# Nanobody design review: a CBS domain-containing protein from Bacteroidota

The nanobody covers a largely helical surface, with nonpolar side chains bordered by polar and charged ones, on a CBS domain-containing protein from Bacteroidota. The target sequence may be one domain of that protein. All structures and shifts in binding here are computed, and none has been checked by experiment.

Target: MEAQNVTRFRLTVKGNVKMLTMMDSFATEGRYELSARGANSMRPELQEYVLEEKEVKLTDYFDPNTYQLIEYVNRLASIYNRQHICISKDGAIRGLLNLPEIKTKWEGLKKELMQVNPVAAFEVIRHRDREMDQPVAIIDNLSNTHFMQLFLSDYGAQQELPAKRQTATPDRMGIGFMMPVVQTFRKDQREAGYTIHTEAVLDNSGRIDKGMITRVTGQQELDIRHFTRGSFQHTADGVLQSAEMTVFEQLNEEYKSDLYLQLEKIG

Starting nanobody: EVQLVESGGGLVQAGGSLRLSCVASGIGASIYGMAWYRQPPGNERDWVATILLFELIYADSVKGRFTVSRDNAKNTLYLQMNSLEPEDTATYYCWDWLKEIWGQGTLVTVSS

Residues are numbered sequentially along each chain, not by an antibody scheme. At the start, binder Y32, L53 and L98 lie against the target helix bearing T66, Q68, L69, I70 and V73. Binder W47 and I57 meet a second helical stretch at E123, V124 and H127, and binder W97 bridges the two. Every swap is in the binder, and each mutant is compared with the baseline, the best design so far.

## W95V/E100D

With W95V/E100D in CDR3, predicted binding is much stronger. V95 only grazes target A120, as the tryptophan did, while the shorter D100 trades a glancing contact with target N117 for packing on P118. Binder L52, W97 and L98 gain contacts with target V73, V124 and Y72, respectively, though binder D60 loses its salt bridge to target R130.

Trimming CDR3 may let its neighbors settle closer, but neither swap can be credited alone. This mutant becomes the baseline.

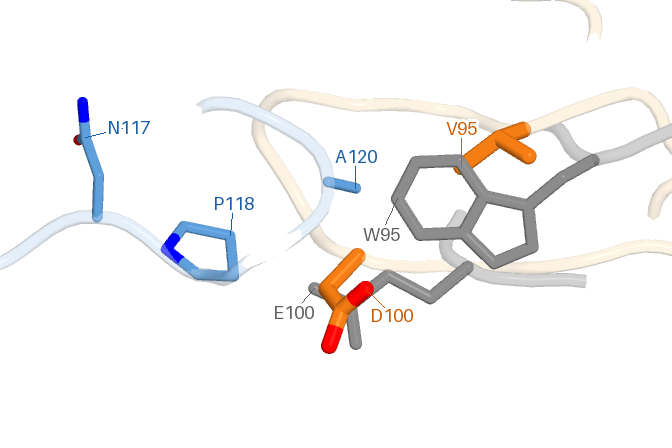
W95V/E100D beside target N117, P118 and A120, with old side chains gray, new ones orange and target residues blue. Here and below, any dashes link polar atoms that lie close in one sampled model; some don't hold up in repeat predictions, and the text doesn't count them.

## L53V/L98F

L53V in CDR2 with L98F in CDR3 makes predicted binding much weaker. In the baseline, L53 rests on target L69, I70 and V73, and L98 on target Q68, L69 and Y72. The mutant cannot be placed reliably on the target. Both swaps stay hydrophobic, which suggests that shape matters along this helix.

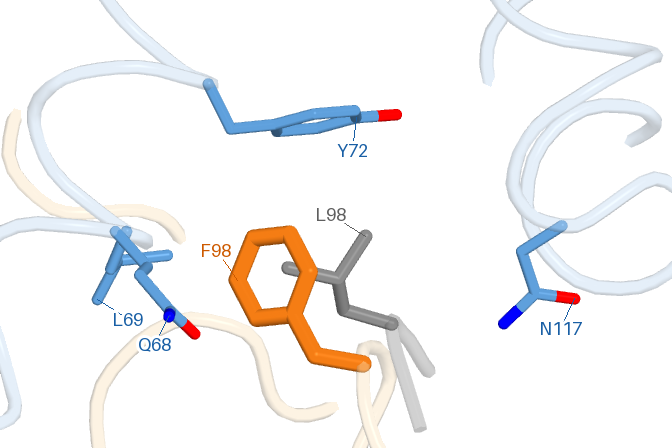
L98F with target Q68, L69, Y72 and N117.

## V95L

Predicted binding is weaker for V95L. The CDR3 valine brushes target A120, whereas leucine keeps no consistent contact despite its extra length. A new contact between binder F54 and target D24 does not compensate. The compact valine may serve mainly to support the loop.

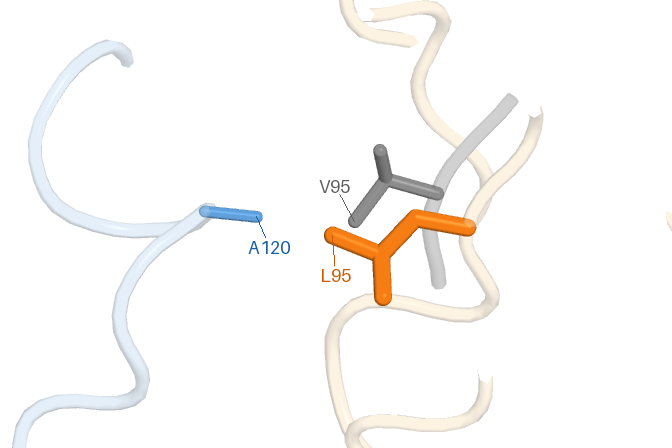
V95L near target A120.

## L98Y

L98Y gives much weaker predicted binding. Leucine's packing on target Q68, L69 and Y72 gives way to a model with no dependable binding position. A rigid ring tipped with a hydroxyl probably fits poorly in the space that leucine fills.

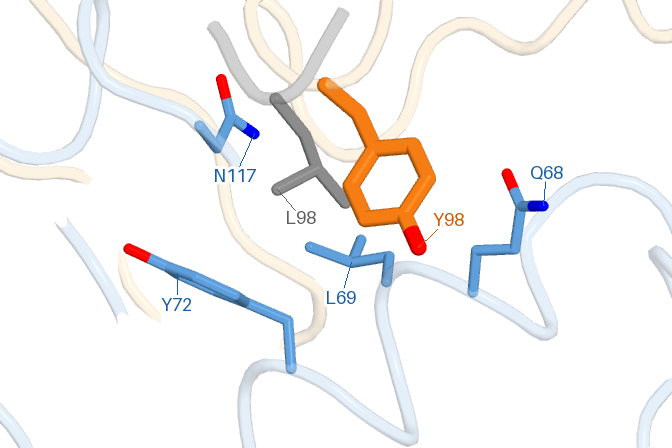
L98Y with target Q68, L69, Y72 and N117.

## S30D

For S30D in CDR1, predicted binding is much weaker. Serine packs on target N65 and hydrogen-bonds to T66, and aspartate keeps only the hydrogen bond. Binder W97 also loses target L69. Binder F54 reaches target D24 and the salt bridge from binder D60 to target R130 returns, but these gains fall short. A carboxylate may be costly to tuck against two neutral side chains.

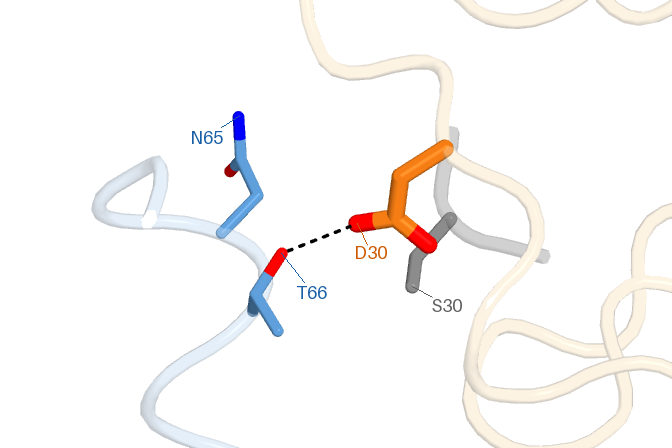
S30D beside target N65 and T66.

## L53V

L53V on its own leaves predicted binding much weaker. The model no longer settles on a convincing complex, so this swap is damaging even without L98F. Valine is shorter and branches next to the backbone, and it probably cannot span target L69, I70 and V73 as leucine does.

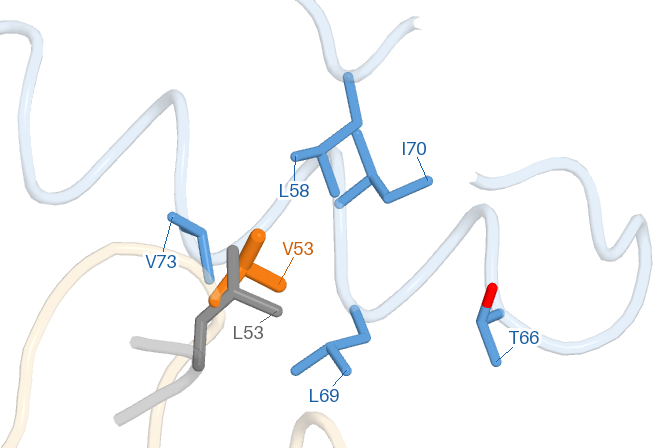
L53V with target L58, T66, L69, I70 and V73.

## Y32N/D100E

The pair Y32N/D100E has much weaker predicted binding. In the baseline, Y32 in CDR1 covers target T66 and D100 in CDR3 touches target P118, while the mutant's placement is uncertain. Losing a broad aromatic face is a plausible cause, but undoing the earlier swap at position 100 may also contribute.

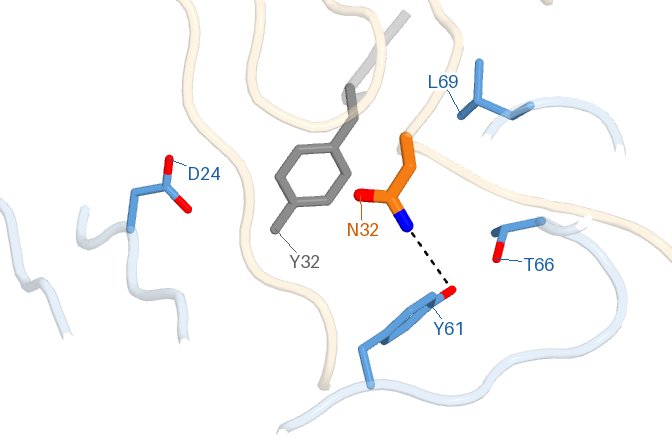
Y32N with target D24, Y61, T66 and L69.

## S30D/E55D

When S30D is joined by E55D in CDR2, predicted binding is weaker. D30 again holds its hydrogen bond to target T66 without packing on N65, and binder W97 again loses target L69. Shortening E55 removes a faint contact with target H127, while binder Y32 gains target F62. The drop is smaller than for S30D alone, for reasons the contacts leave unclear.

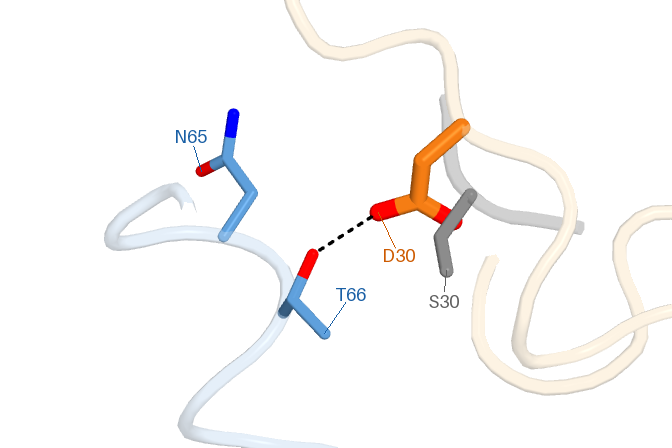
S30D next to target N65 and T66.

## S30Q/T50Y

S30Q/T50Y yields weaker predicted binding. Q30 keeps the packing on target N65 but gives up the hydrogen bond to T66. In CDR2, Y50 lies on target E123 and V124, where threonine only skimmed V124, and binder L98 loses target Y72. The added ring may cover one helix at the expense of the fit on the other, though the two swaps are not separated.

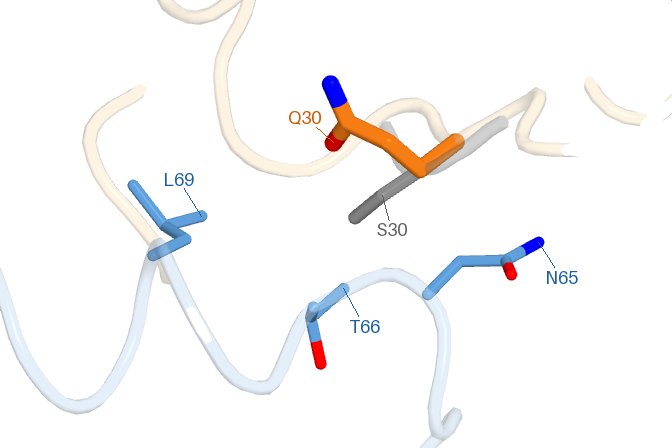
S30Q with target N65, T66 and L69.

## G33M

Predicted binding becomes much weaker with G33M. This CDR1 glycine sits just within reach of target L69, and methionine leaves no credible bound arrangement. A hydrophobic side chain would seem to suit a leucine neighbor, but there may be no room for one, or the binder may need glycine's backbone freedom.

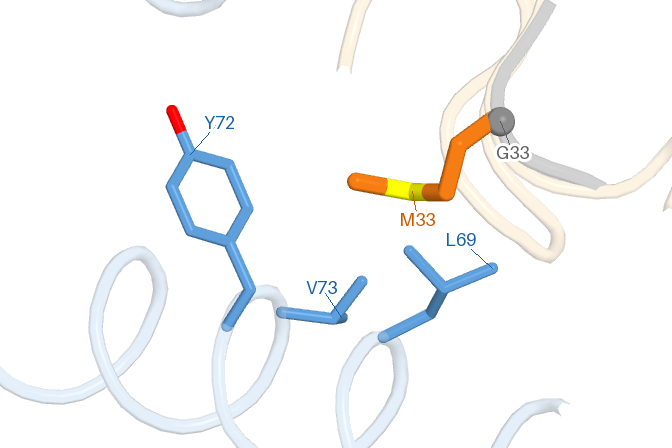
G33M near target L69, Y72 and V73.

## I57Y/V95W

I57Y/V95W makes predicted binding much weaker. In CDR2, Y57 packs on target H127 as isoleucine did. W95 lies against target V119 and A120, where valine only brushed A120, and binder L52 gains target L69. Binder L98, however, loses target Y72. Bulk at position 95 may displace CDR3, in keeping with V95L, but a cost from Y57 cannot be excluded.

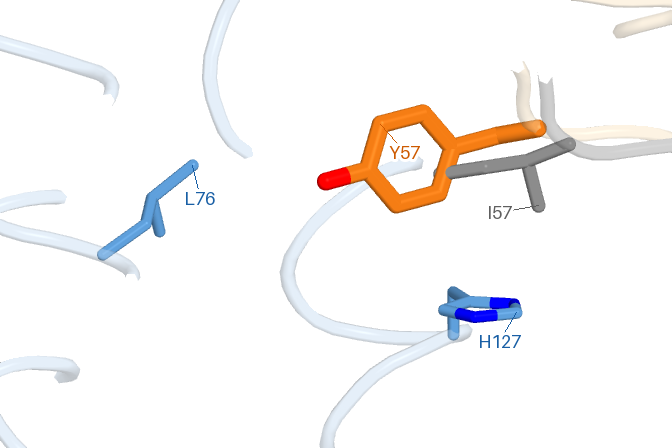
I57Y with target L76 and H127.

## G33D/I57E

With G33D/I57E, predicted binding is much weaker. G33 borders target L69 and I57 packs on target H127 in the baseline, but the mutant finds no reliable placement. D33 would put both bulk and charge beside a nonpolar residue, and E57 removes a hydrophobic partner for the histidine ring. Either could be responsible.

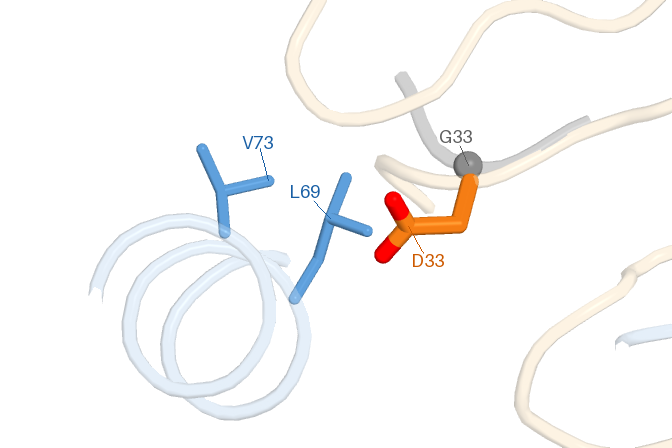
G33D laid onto the baseline's pose, near target L69 and V73.

## I27N

I27N in CDR1 gives stronger predicted binding. Isoleucine has no lasting contact with the target, and asparagine only lightly touches target N65. Nearby, binder S30 gains packing on target T66 and binder Y32 on target F62. The benefit therefore looks indirect, with a polar residue perhaps letting CDR1 sit more snugly. This mutant, which retains W95V/E100D, becomes the baseline.

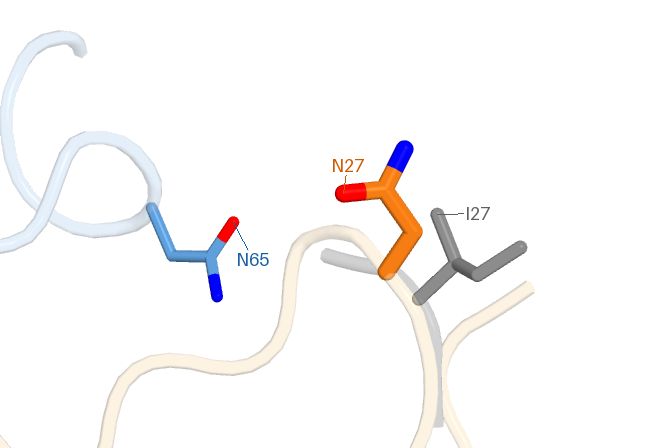
I27N beside target N65.

## A29V/W97P

Predicted binding is much weaker for A29V/W97P. In CDR1, A29's backbone hydrogen bond to target N65 fades to a marginal contact with valine. In CDR3, W97 spans target L69, Y72, A120, A121 and V124, of which proline keeps only A120. Binder L98 picks up target A120, but binder Y37 loses its hydrogen bond to that residue's backbone, and binder L52 leaves target L76 and V124.

Removing the ring that bridges both helices is the likelier cause, although A29V is not tested separately.

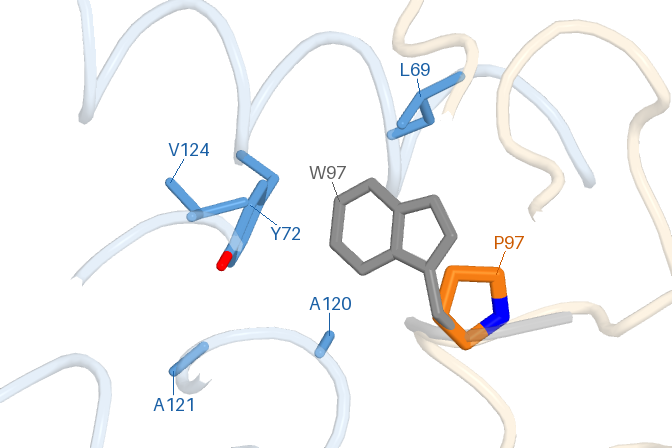
W97P with target L69, Y72, A120, A121 and V124.

## F54V/I57T

The CDR2 pair F54V/I57T leads to much weaker predicted binding. Baseline F54 packs on target D24 and F62, and I57 on target H127. The mutant has no well-defined position on the target. Both swaps shrink nonpolar surface, probably loosening CDR2 at two points, with the share of each unknown.

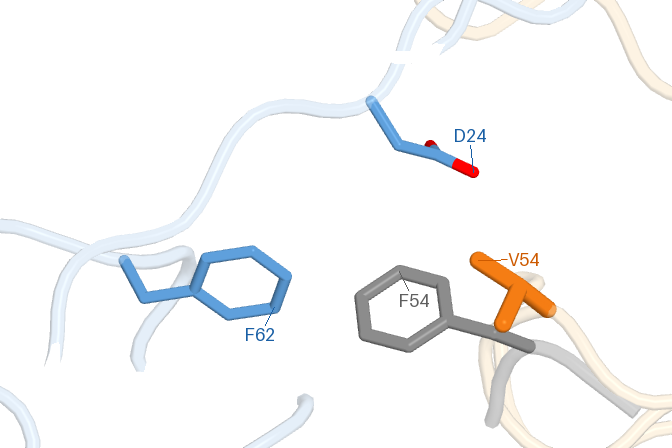
F54V laid onto the baseline's pose, near target D24 and F62.

## L98I

For L98I, predicted binding is much weaker. Isoleucine touches the same target Q68, L69 and Y72 as leucine, and the only loss is binder S30's packing on target T66. That hardly explains so large a drop. Branching closer to the backbone may strain CDR3 or spoil the fine fit.

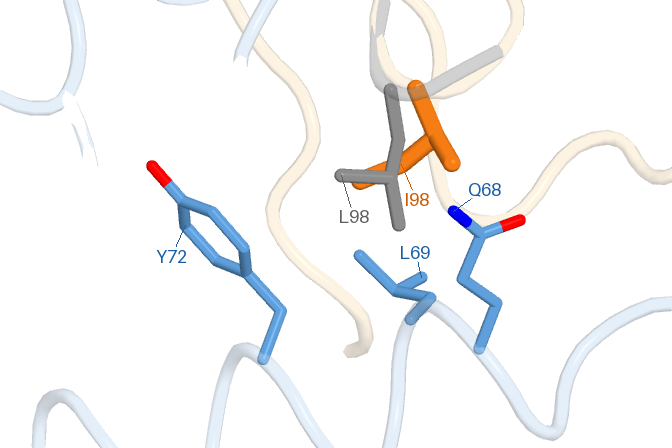
L98I with target Q68, L69 and Y72.

## L53I

L53I also results in much weaker predicted binding. Leucine's seat on target L69, I70 and V73 is replaced by an uncertain placement. Isoleucine matches leucine in size, so lost volume cannot be the whole story. It shares valine's branch next to the backbone, which may be what this position rejects.

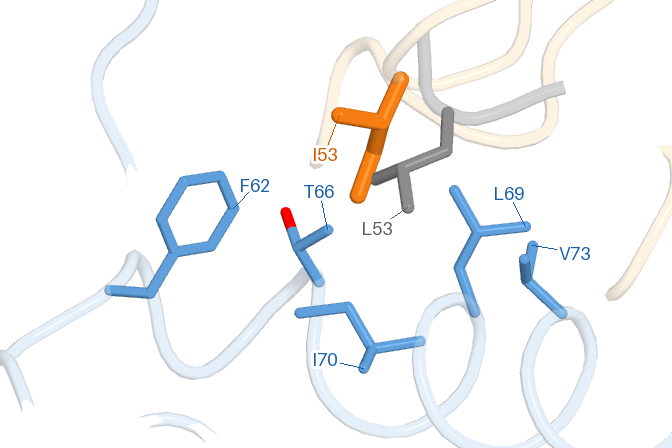
L53I laid onto the baseline's pose, with target F62, T66, L69, I70 and V73.

## The resulting design

The best design overall is I27N/W95V/E100D. Its predicted binding is much stronger than that of the starting nanobody, and the modelled interface is moderately confident.

Final nanobody: EVQLVESGGGLVQAGGSLRLSCVASGNGASIYGMAWYRQPPGNERDWVATILLFELIYADSVKGRFTVSRDNAKNTLYLQMNSLEPEDTATYYCVDWLKDIWGQGTLVTVSS

Beyond the helices, binder framework residues R70, D71 and N72 meet target T21 to D24. Contacts there include backbone hydrogen bonds and a salt bridge from binder R70 to target D24, and no swap probes them.

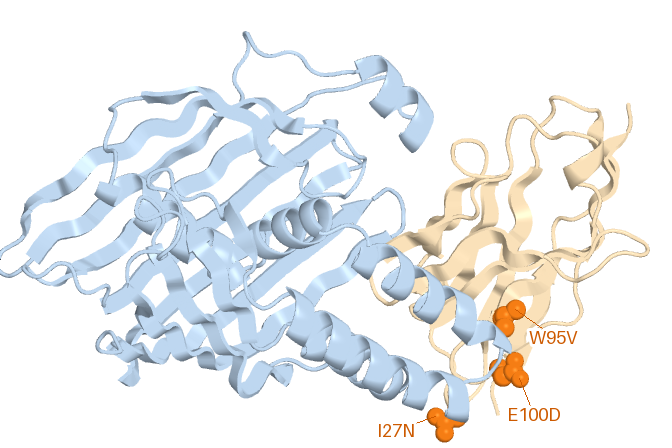
The whole final complex, with the target pale blue, the binder pale orange and side chains that differ from the start as orange spheres.

## What this target wants

The predictions favor closely fitted hydrophobic side chains on the helix running from target Q68 to V73. Leucine is preferred at binder positions 53 and 98, where even isoleucine is costly. W97 bridges to target A120, A121 and V124, with Y32, F54 and I57 packing around it. These four are worth keeping, though the evidence for each comes from paired swaps.

Near target N65 and T66, the predictions favor small or neutral polar residues: N27, the hydrogen-bonding S30 and an unchanged A29. They also favor glycine at binder position 33 and the compact V95 together with D100.

The swaps to avoid are aspartate at 30, added bulk at 33 or 95, branching next to the backbone at 53 or 98, and an aromatic ring at 98. The predicted gains come from changes at the margins of the interface that appear to help the existing hydrophobic contacts settle.